# A Nanobody Against a Plasmid Stabilization System Protein

A tryptophan flanked by two phenylalanines marks one side of this binding site, on a strand beside a helical surface of mixed polar and nonpolar residues. The target is a plasmid stabilization system protein from Planctomycetota, and the binder is a nanobody. All structures and binding outcomes here are computed, not measured.

Target sequence: MDERPFWFHPDASAEVLVAHDRYGEVTFKLAERFQDELERSRQTITRGPQVWPEYLYGTQRYLLKGFPYFIVYRAVPDRIEIIAVAHERQRPGYWADRTVS

Starting nanobody: QVQLVESGGGLVQSGDSLRLSCTASGRSIYLFNVGWYRQAPGKRRELVADITWYDNTKYADSVKGRFTISRDNTKDTVYLQMNSLKPEDTAVYYCNARRIGTTENYWGKGTQVTVSS

The two are predicted to dock like this:
């Protein structure tokens, strides 16, 4: 198991908040389901960060089940960086500036 | 609206350990960054430890290696394990929760920690 800690880009954290709040406007239960799926997805990524499809700019992506979102991340030696929690309708690579250090 | 209640404070001797708890009610602490602050008499309130909504931690230099912050979202609780306590750790300890990406900011009423020589 890969036990590296996560780091969320501030804009990725904001995307989680926006999505969670939008689902909460529908029902409390839907927001909880989004929360549960996001947390499950993070655990799955931690278990084997290398196994998920390569994506743009040296990242990988992981699709959330039952929601039109995916996690864009990159595994670096000391942490797993969450670059975006992107809605499927967003332009591919809109988060590219988040990968430049 | 979120209410924060701190517990676990008390009077202990130098070298002892204490574990503080900060339990939230009214709303889940999911998507909150939570911190422990302390204020000794005549001093400004200072950050002791902070934990992000995704479990990253940071500590004041004066407590590194002695204190550990952690969170349990299923219990809406954040903990501060304080080991090797010193008299200079004597203060009122406050929990602060901040919802990410918003101006929502909540404080508890504090719990007293007193460390005697």
């Amino acid at each position: 198991m890969d036990e590296r800690p996560f780091w969320f880009h501030p804009d990725a954290s904001a995307e989680v908040l926006v999505a969670h709040d939008r689902y909460g406007e529908v029902t409390f239960k839907l927001a909880e389901r989004f929360q549960d799926e996001l947390e499950r997805s993070r655990q799955t990524i931690t278990r084997g960060p290398q196994v998920w499809p390569e994506y743009l700019y040296g990242t990988q992506r992981y699709l959330l089940k039952g929601f039109p979102y995916f996690i864009v991340y990159r595994a670096v030696p000391d942490r797993i960086e969450i670059i975006a929690v992107a809605h499927e309708r967003q332009r591919p690579g809109y988060w590219a500036d988040r990968t430049v250090s | 609206q979120v209410q924060l209640v701190e517990s676990g404070g008390g009077l202990v001797q130098s070298g002892d350990s204490l574990r503080l708890s900060c339990t939230a009610s009214g709303r889940s602490i999911y998507l909150f960054n939570v911190g422990w602050y302390r204020q000794a008499p005549g001093k400004r309130r200072e950050l002791v430890a902070d934990i992000t909504w995704y479990d990253n931690t940071k500590y004041a230099d004066s407590v590194k290696g002695r204190f550990t912050i952690s969170r349990d979202n299923t219990k809406d609780t954040v903990y501060l394990q304080m080991n090797s306590l010193k008299p200079e750790d004597t203060a009122v300890y406050y929990c602060n929760a901040r919802r990410i990406g918003t101006t929502e900011n909540y404080w508890g009423k504090g719990t007293q920690v007193t460390v005697s020589s």

Residues are numbered sequentially along each chain, without an antibody numbering scheme. Each variant carries one swap in the nanobody and is compared with the reference, which is the starting design until an improvement replaces it.

## CDR1 and the helical surface

The binder's Tyr30 lies against the target's His20, Gln35 and Glu39, and hydrogen-bonds to Glu39. Is tyrosine 30 to lysine a gain, a loss or neutral for binding?

A large predicted loss. Lysine forms a salt bridge with the target's Glu32 but gives up the tyrosine's contacts, and the binder's Trp53 and Ile100 also change their contacts. A charge pair apparently cannot replace a ring on this patch.

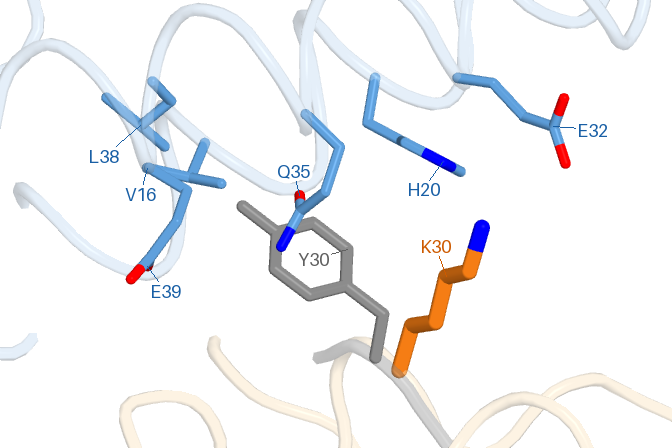
Tyrosine 30 to lysine near the target's His20, Glu32, Gln35 and Glu39, with the old side chain gray, the new one orange and target residues blue. Here and below, any dashes link polar atoms that lie close in one sampled model; the text counts only contacts that most of the models share.

Could you say whether tyrosine 30 to leucine, at the same His20, Gln35 and Glu39 patch of the target, is a favourable change?

No, it is predicted to be strongly unfavourable. The complex cannot be modelled reliably, so there are no new contacts to interpret. Nonpolar character alone seems insufficient here.

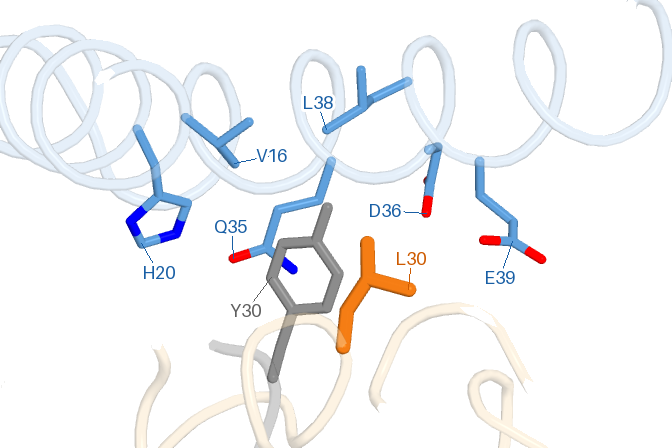
Tyrosine 30 to leucine, with the target's His20, Gln35 and Glu39.

Does tyrosine 30 to phenylalanine, which removes the hydroxyl that can bond to the target's Glu39, reduce binding?

No, predicted binding holds. The ring rests against the target's Val16, His20 and Gln35, suggesting that the aromatic surface matters more than the hydrogen bond. The reference keeps tyrosine.

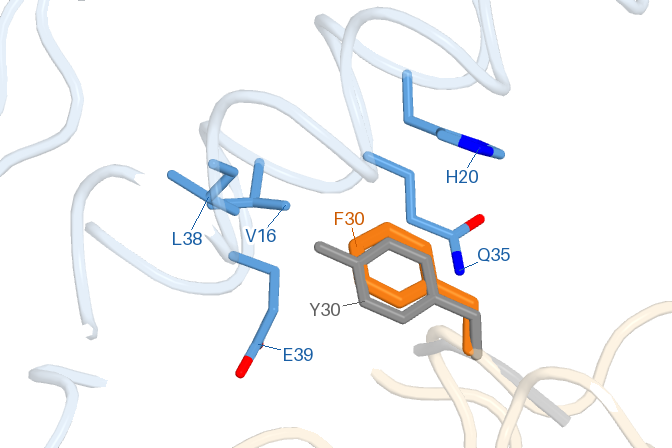
Tyrosine 30 to phenylalanine, with the target's Val16, His20 and Gln35.

Is binding enhanced by tyrosine 30 to tryptophan, which brings a larger ring system to the target's His20, Gln35 and Glu39?

Yes, predicted binding is enhanced, and this variant becomes the reference. Tryptophan keeps those contacts, including the Glu39 hydrogen bond, and reaches the target's Val16 and Leu38. The binder's Trp53 now meets Leu38 too. The indole probably covers more nonpolar surface while still offering a hydrogen-bond donor.

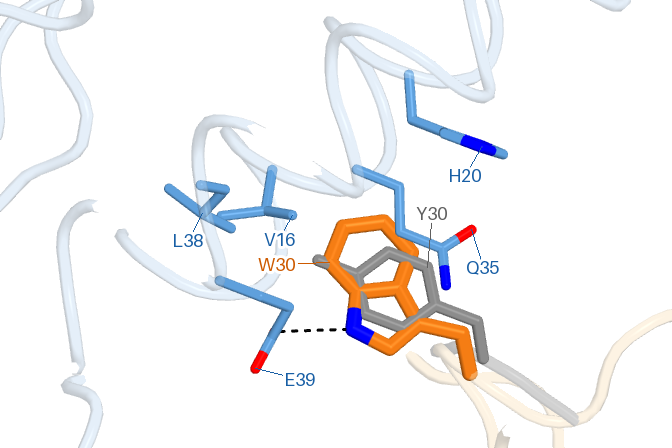
Tyrosine 30 to tryptophan, with the target's Val16, His20, Gln35, Leu38 and Glu39.

## CDR2 and the aromatic strand

The binder's Trp53 touches the target's Phe8, Ser13, Val16 and Leu38, and hydrogen-bonds to Ser13. What would you anticipate from tryptophan 53 to leucine?

A steep decline in predicted binding. No dependable binding arrangement emerges. Leucine is smaller and has no side-chain donor, so it probably cannot bridge strand and helices as tryptophan does.

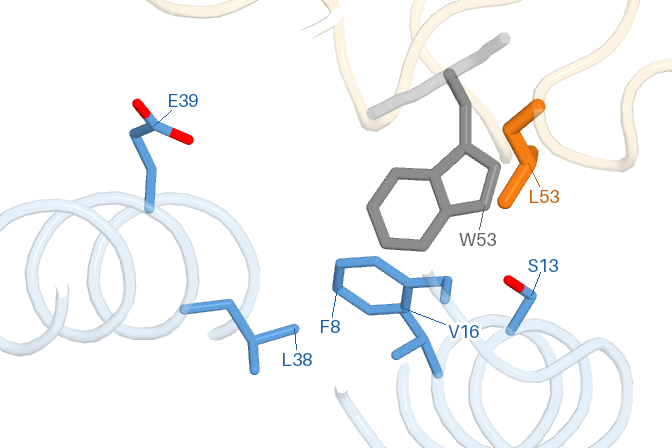
Tryptophan 53 to leucine, with the target's Phe8, Ser13, Val16 and Leu38.

The binder's Tyr54 lies along the target's Phe6, Trp7 and Phe8, and makes a backbone hydrogen bond with its Arg42. Would you call tyrosine 54 to alanine a gain, a loss or neutral?

A large loss is predicted. Alanine retains Phe8 and the Arg42 bond but loses Phe6 and Trp7. Elsewhere, the binder's Trp53 loses its packing against the target's Ser13, while the binder's Asn56 bonds to the Phe6 backbone. A methyl group likely leaves too much of the aromatic strand uncovered.

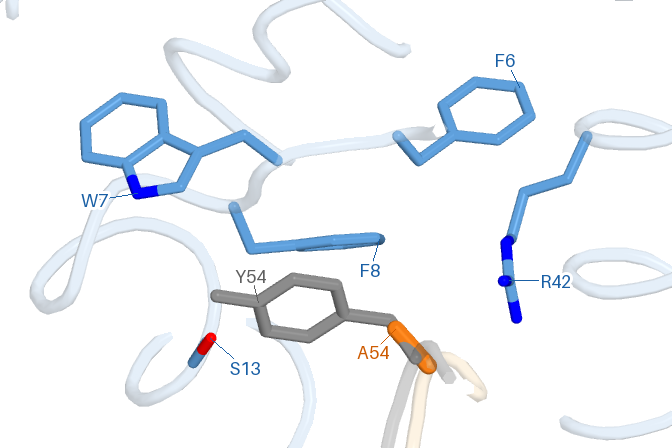
Tyrosine 54 to alanine, with the target's Phe6, Trp7, Phe8 and Arg42.

## CDR1 beside the target's Leu17

The binder's Leu31 sits against the target's Leu17 and His20. Is leucine 31 to glycine favourable?

No, the prediction is strongly unfavourable. Glycine makes no lasting contact, and the binder's Trp30 loses its hydrogen bond to the target's Glu39. Leucine may both cover the helix and steady its neighbour.

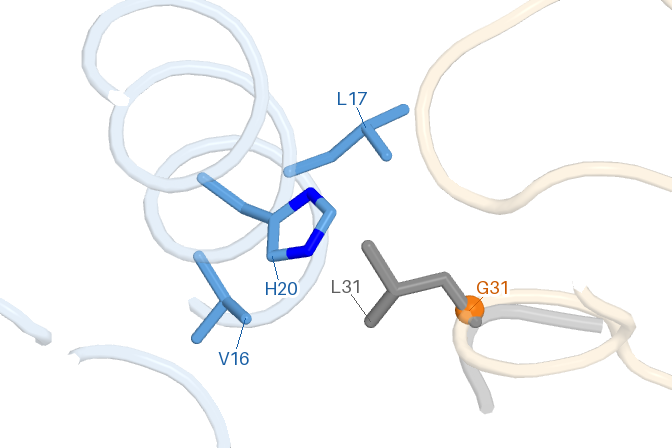
Leucine 31 to glycine, with the target's Val16, Leu17 and His20.

Does leucine 31 to phenylalanine reduce binding at that same spot on the target's Leu17 and His20?

Yes, it sharply reduces predicted binding. Phenylalanine keeps both contacts and adds the target's Val16 and Gln35, and the binder's Asn56 and Arg99 gain contacts too. However, the binder's Trp30 loses the target's Val16, His20 and Leu38. The new ring appears to compete with the tryptophan for space.

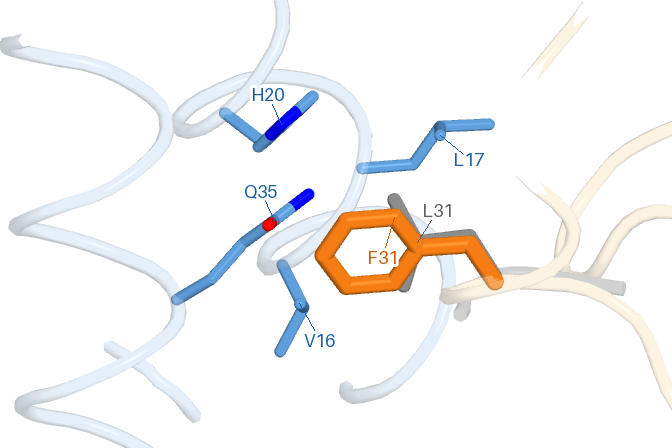
Leucine 31 to phenylalanine, with the target's Val16, Leu17, His20 and Gln35.

## CDR3 along the helix

The binder's Thr102 only grazes the target's Leu17. Is binding enhanced by threonine 102 to arginine?

No, it is essentially unaltered in the prediction, and threonine stays. Arginine lies against Leu17 and forms a salt bridge with the target's Asp21. That aspartate already pairs with the binder's Arg99, so another positive partner may add little.

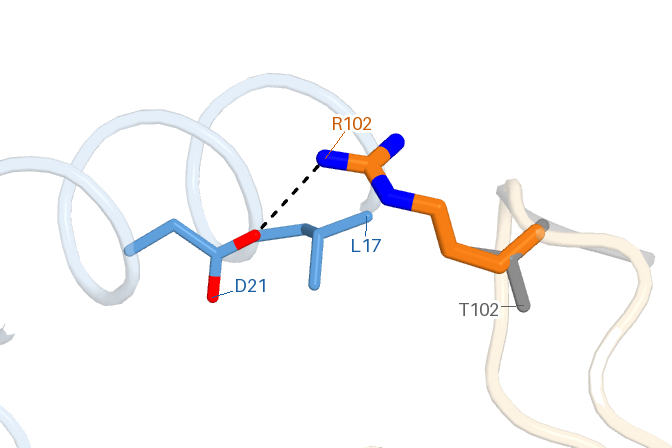
Threonine 102 to arginine, with the target's Leu17 and Asp21.

The binder's Ile100 contacts the target's Ser13 and Leu17. If you tried isoleucine 100 to valine, what would you expect?

A predicted improvement, which joins Trp30 in the reference. Valine keeps Ser13 and gives up Leu17, while the binder's Leu31 gains the target's Val16 and the binder's Arg99 gains Leu17. The shorter side chain may let its neighbours settle closer to the helix.

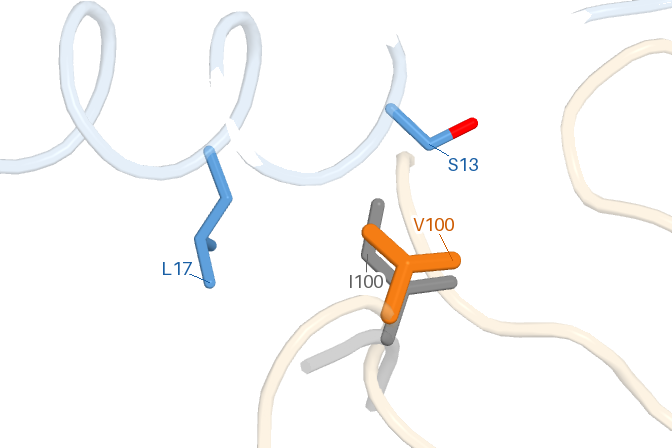
Isoleucine 100 to valine, with the target's Ser13 and Leu17.

The binder's Arg99 now rests on the target's Leu17 and forms a salt bridge with its Asp21. Is arginine 99 to glutamine a gain, a loss or neutral?

A large predicted loss. Glutamine merely brushes Leu17, and the salt bridge is gone. This position seems to need arginine's reach, its charge, or both.

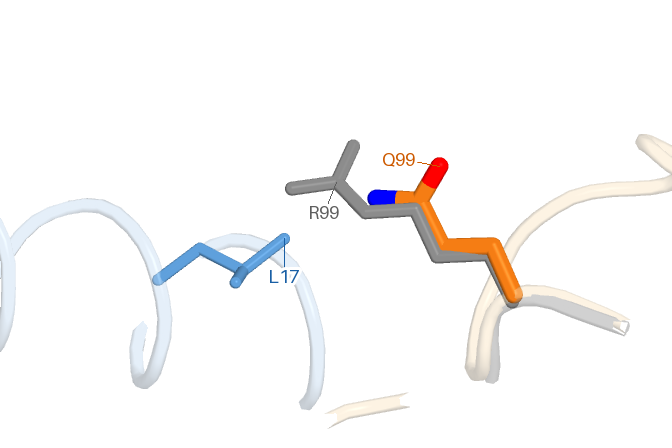
Arginine 99 to glutamine beside the target's Leu17, with the previous binder laid onto the new pose.

The binder's Val100 touches the target's Ser13. Could you say whether valine 100 to threonine is favourable?

It is predicted to be neither favourable nor harmful, so valine stays. Threonine has a similar branched shape and keeps the Ser13 contact. Size seems to matter more than polarity here.

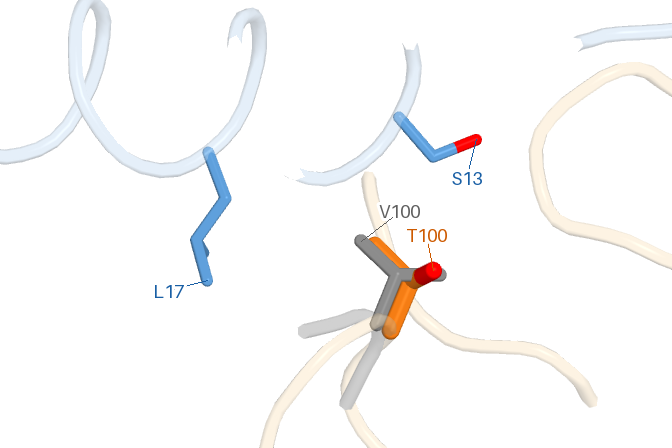
Valine 100 to threonine, with the target's Ser13 and Leu17.

The binder's Gly101 makes only faint contact with the target's Ala14 and Leu17. Does glycine 101 to alanine reduce binding?

No, it increases predicted binding, and the swap is carried into the reference. Alanine sits against Ala14. Its methyl group plausibly fills a small gap, and it may also stiffen the loop.

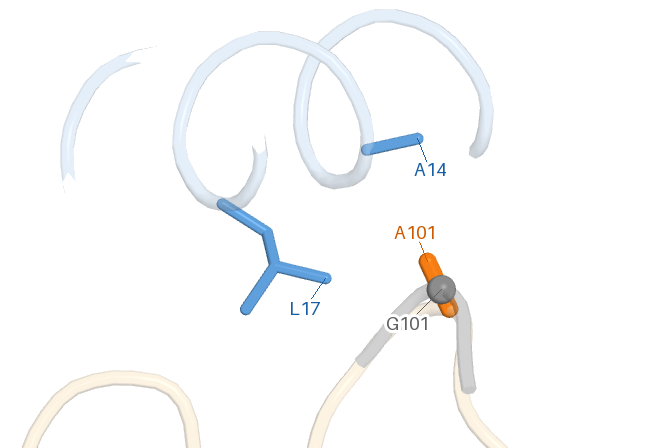
Glycine 101 to alanine, with the target's Ala14 and Leu17.

## Across the three loops

The binder's Trp53 still spans the target's Phe8, Ser13, Val16 and Leu38, with a hydrogen bond to Ser13. Is binding enhanced by tryptophan 53 to phenylalanine?

No, predicted binding is greatly diminished. Phenylalanine touches Phe8 and Ser13 but loses Val16, Leu38 and the hydrogen bond. The binder's Leu31 also loses Val16, although its Asn56 bonds to the target's Phe6 backbone. Together with the leucine result, this suggests a need for the indole's breadth, its donor, or both.

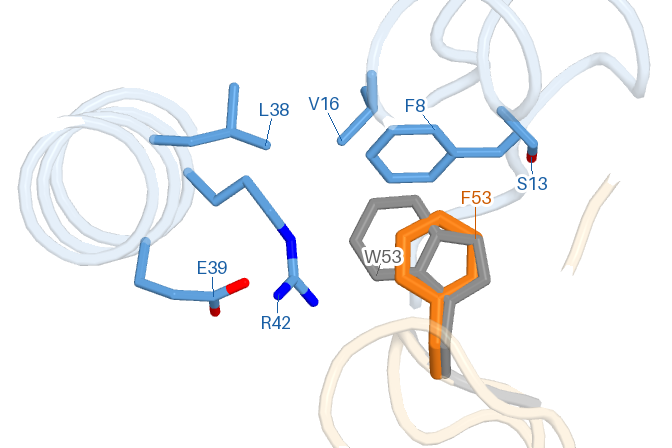
Tryptophan 53 to phenylalanine, with the target's Phe8, Ser13, Val16 and Leu38.

What would you anticipate from arginine 99 to histidine, where the arginine meets the target's Leu17 and Asp21?

A large predicted decline. The variant's placement on the target is too uncertain to describe. Histidine is shorter and mostly uncharged at neutral pH, so it probably shares glutamine's shortcomings.

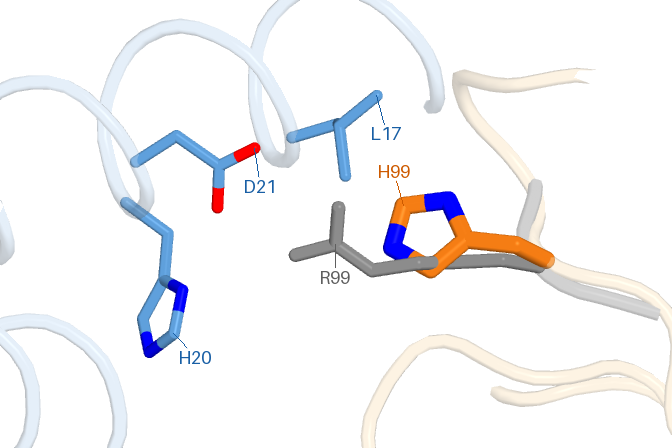
Arginine 99 to histidine near the target's Leu17, His20 and Asp21, with the variant laid onto the earlier design's pose.

The binder's Trp30 covers the target's Val16, His20, Gln35, Leu38 and Glu39, and hydrogen-bonds to Glu39. Does tryptophan 30 to valine count as a gain, a loss or neutral?

A large loss is predicted. Valine hardly reaches even His20. The binder's Leu31 loses Val16 and its Tyr54 loses the bond to the target's Arg42, while its Asn56 gains a bond to the target's Phe6 backbone. A broad ring at position 30 may help seat both CDR1 and CDR2.

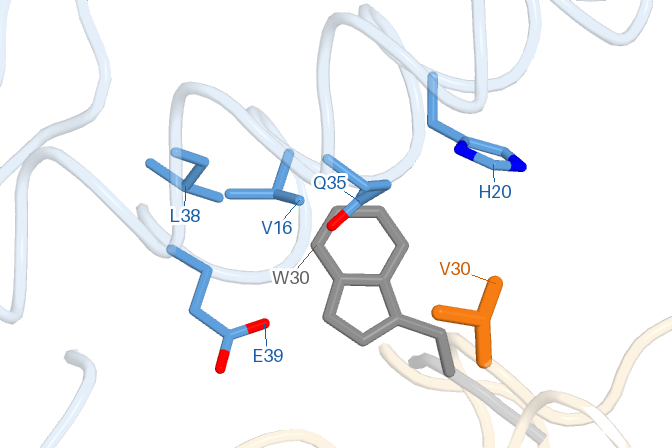
Tryptophan 30 to valine, with the target's Val16, His20, Gln35, Leu38 and Glu39.

The binder's Tyr54 still lines the target's Phe6, Trp7 and Phe8, with a backbone bond to its Arg42. Is tyrosine 54 to aspartate favourable?

No, it is predicted to be unfavourable. Aspartate keeps the Phe8 contact and the Arg42 bond, and adds a hydrogen bond to the Phe8 backbone, while the binder's Asn56 bonds to the Phe6 backbone. These polar links apparently only partly offset the lost packing against Phe6 and Trp7.

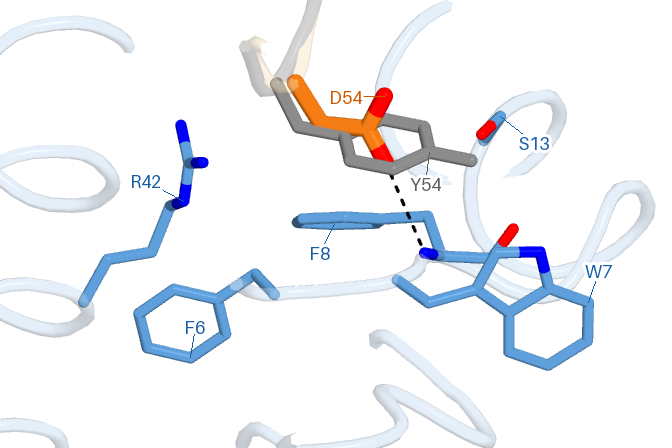
Tyrosine 54 to aspartate, with the target's Phe6, Trp7, Phe8 and Arg42.

The binder's Asn56 just skims the target's Phe6. Does asparagine 56 to tryptophan reduce binding?

No, predicted binding holds, and asparagine stays. Tryptophan spreads over the target's Pro5, Phe6, Trp7 and Arg79, and the binder's Thr102 settles against the target's Leu17. The contacts do not explain why this extra coverage brings no benefit.

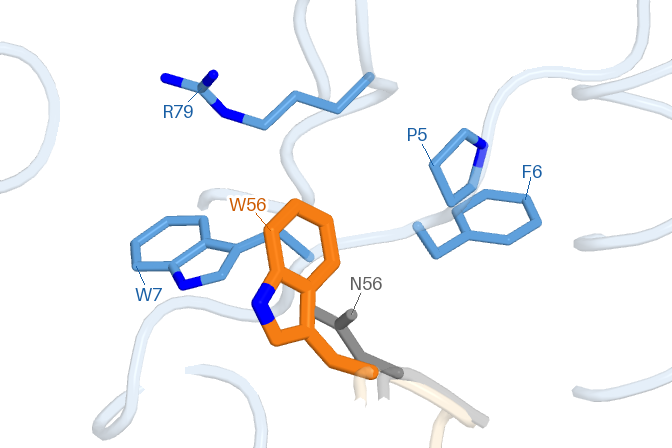
Asparagine 56 to tryptophan, with the target's Pro5, Phe6, Trp7 and Arg79.

## The whole interface

The best design combines tyrosine 30 to tryptophan, isoleucine 100 to valine and glycine 101 to alanine. It is predicted to bind far better than the starting nanobody, with a confidently modelled interface.

Final nanobody: QVQLVESGGGLVQSGDSLRLSCTASGRSIWLFNVGWYRQAPGKRRELVADITWYDNTKYADSVKGRFTISRDNTKDTVYLQMNSLKPEDTAVYYCNARRVATTENYWGKGTQVTVSS

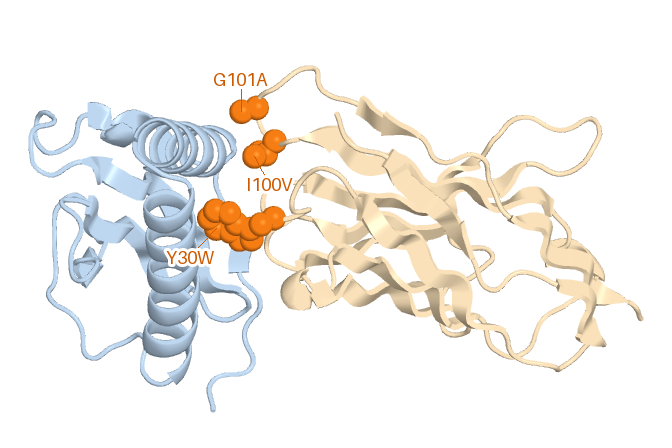
The final complex, with the target pale blue, the binder pale orange and the side chains that differ from the start as orange spheres.

The predictions favour an interface carried by aromatic side chains. Binder position 30 needs a ring, preferably tryptophan, spanning the target's helices from Val16 and His20 to Leu38 and Glu39. Position 53 prefers tryptophan between the target's Phe8, Val16 and Leu38, with a hydrogen bond to Ser13. Position 54 prefers tyrosine along the target's aromatic strand.

Around those rings, the predictions favour a close fit: a medium-sized leucine at binder position 31, arginine at 99 to reach the target's Asp21, compact valine or threonine at 100, and alanine at 101 against the target's Ala14. They argue against replacing the rings with nonaromatic residues, shrinking Trp53, emptying or crowding position 31, and giving up Arg99. Larger residues at positions 56 and 102 are tolerated, but their added contacts bring no predicted gain.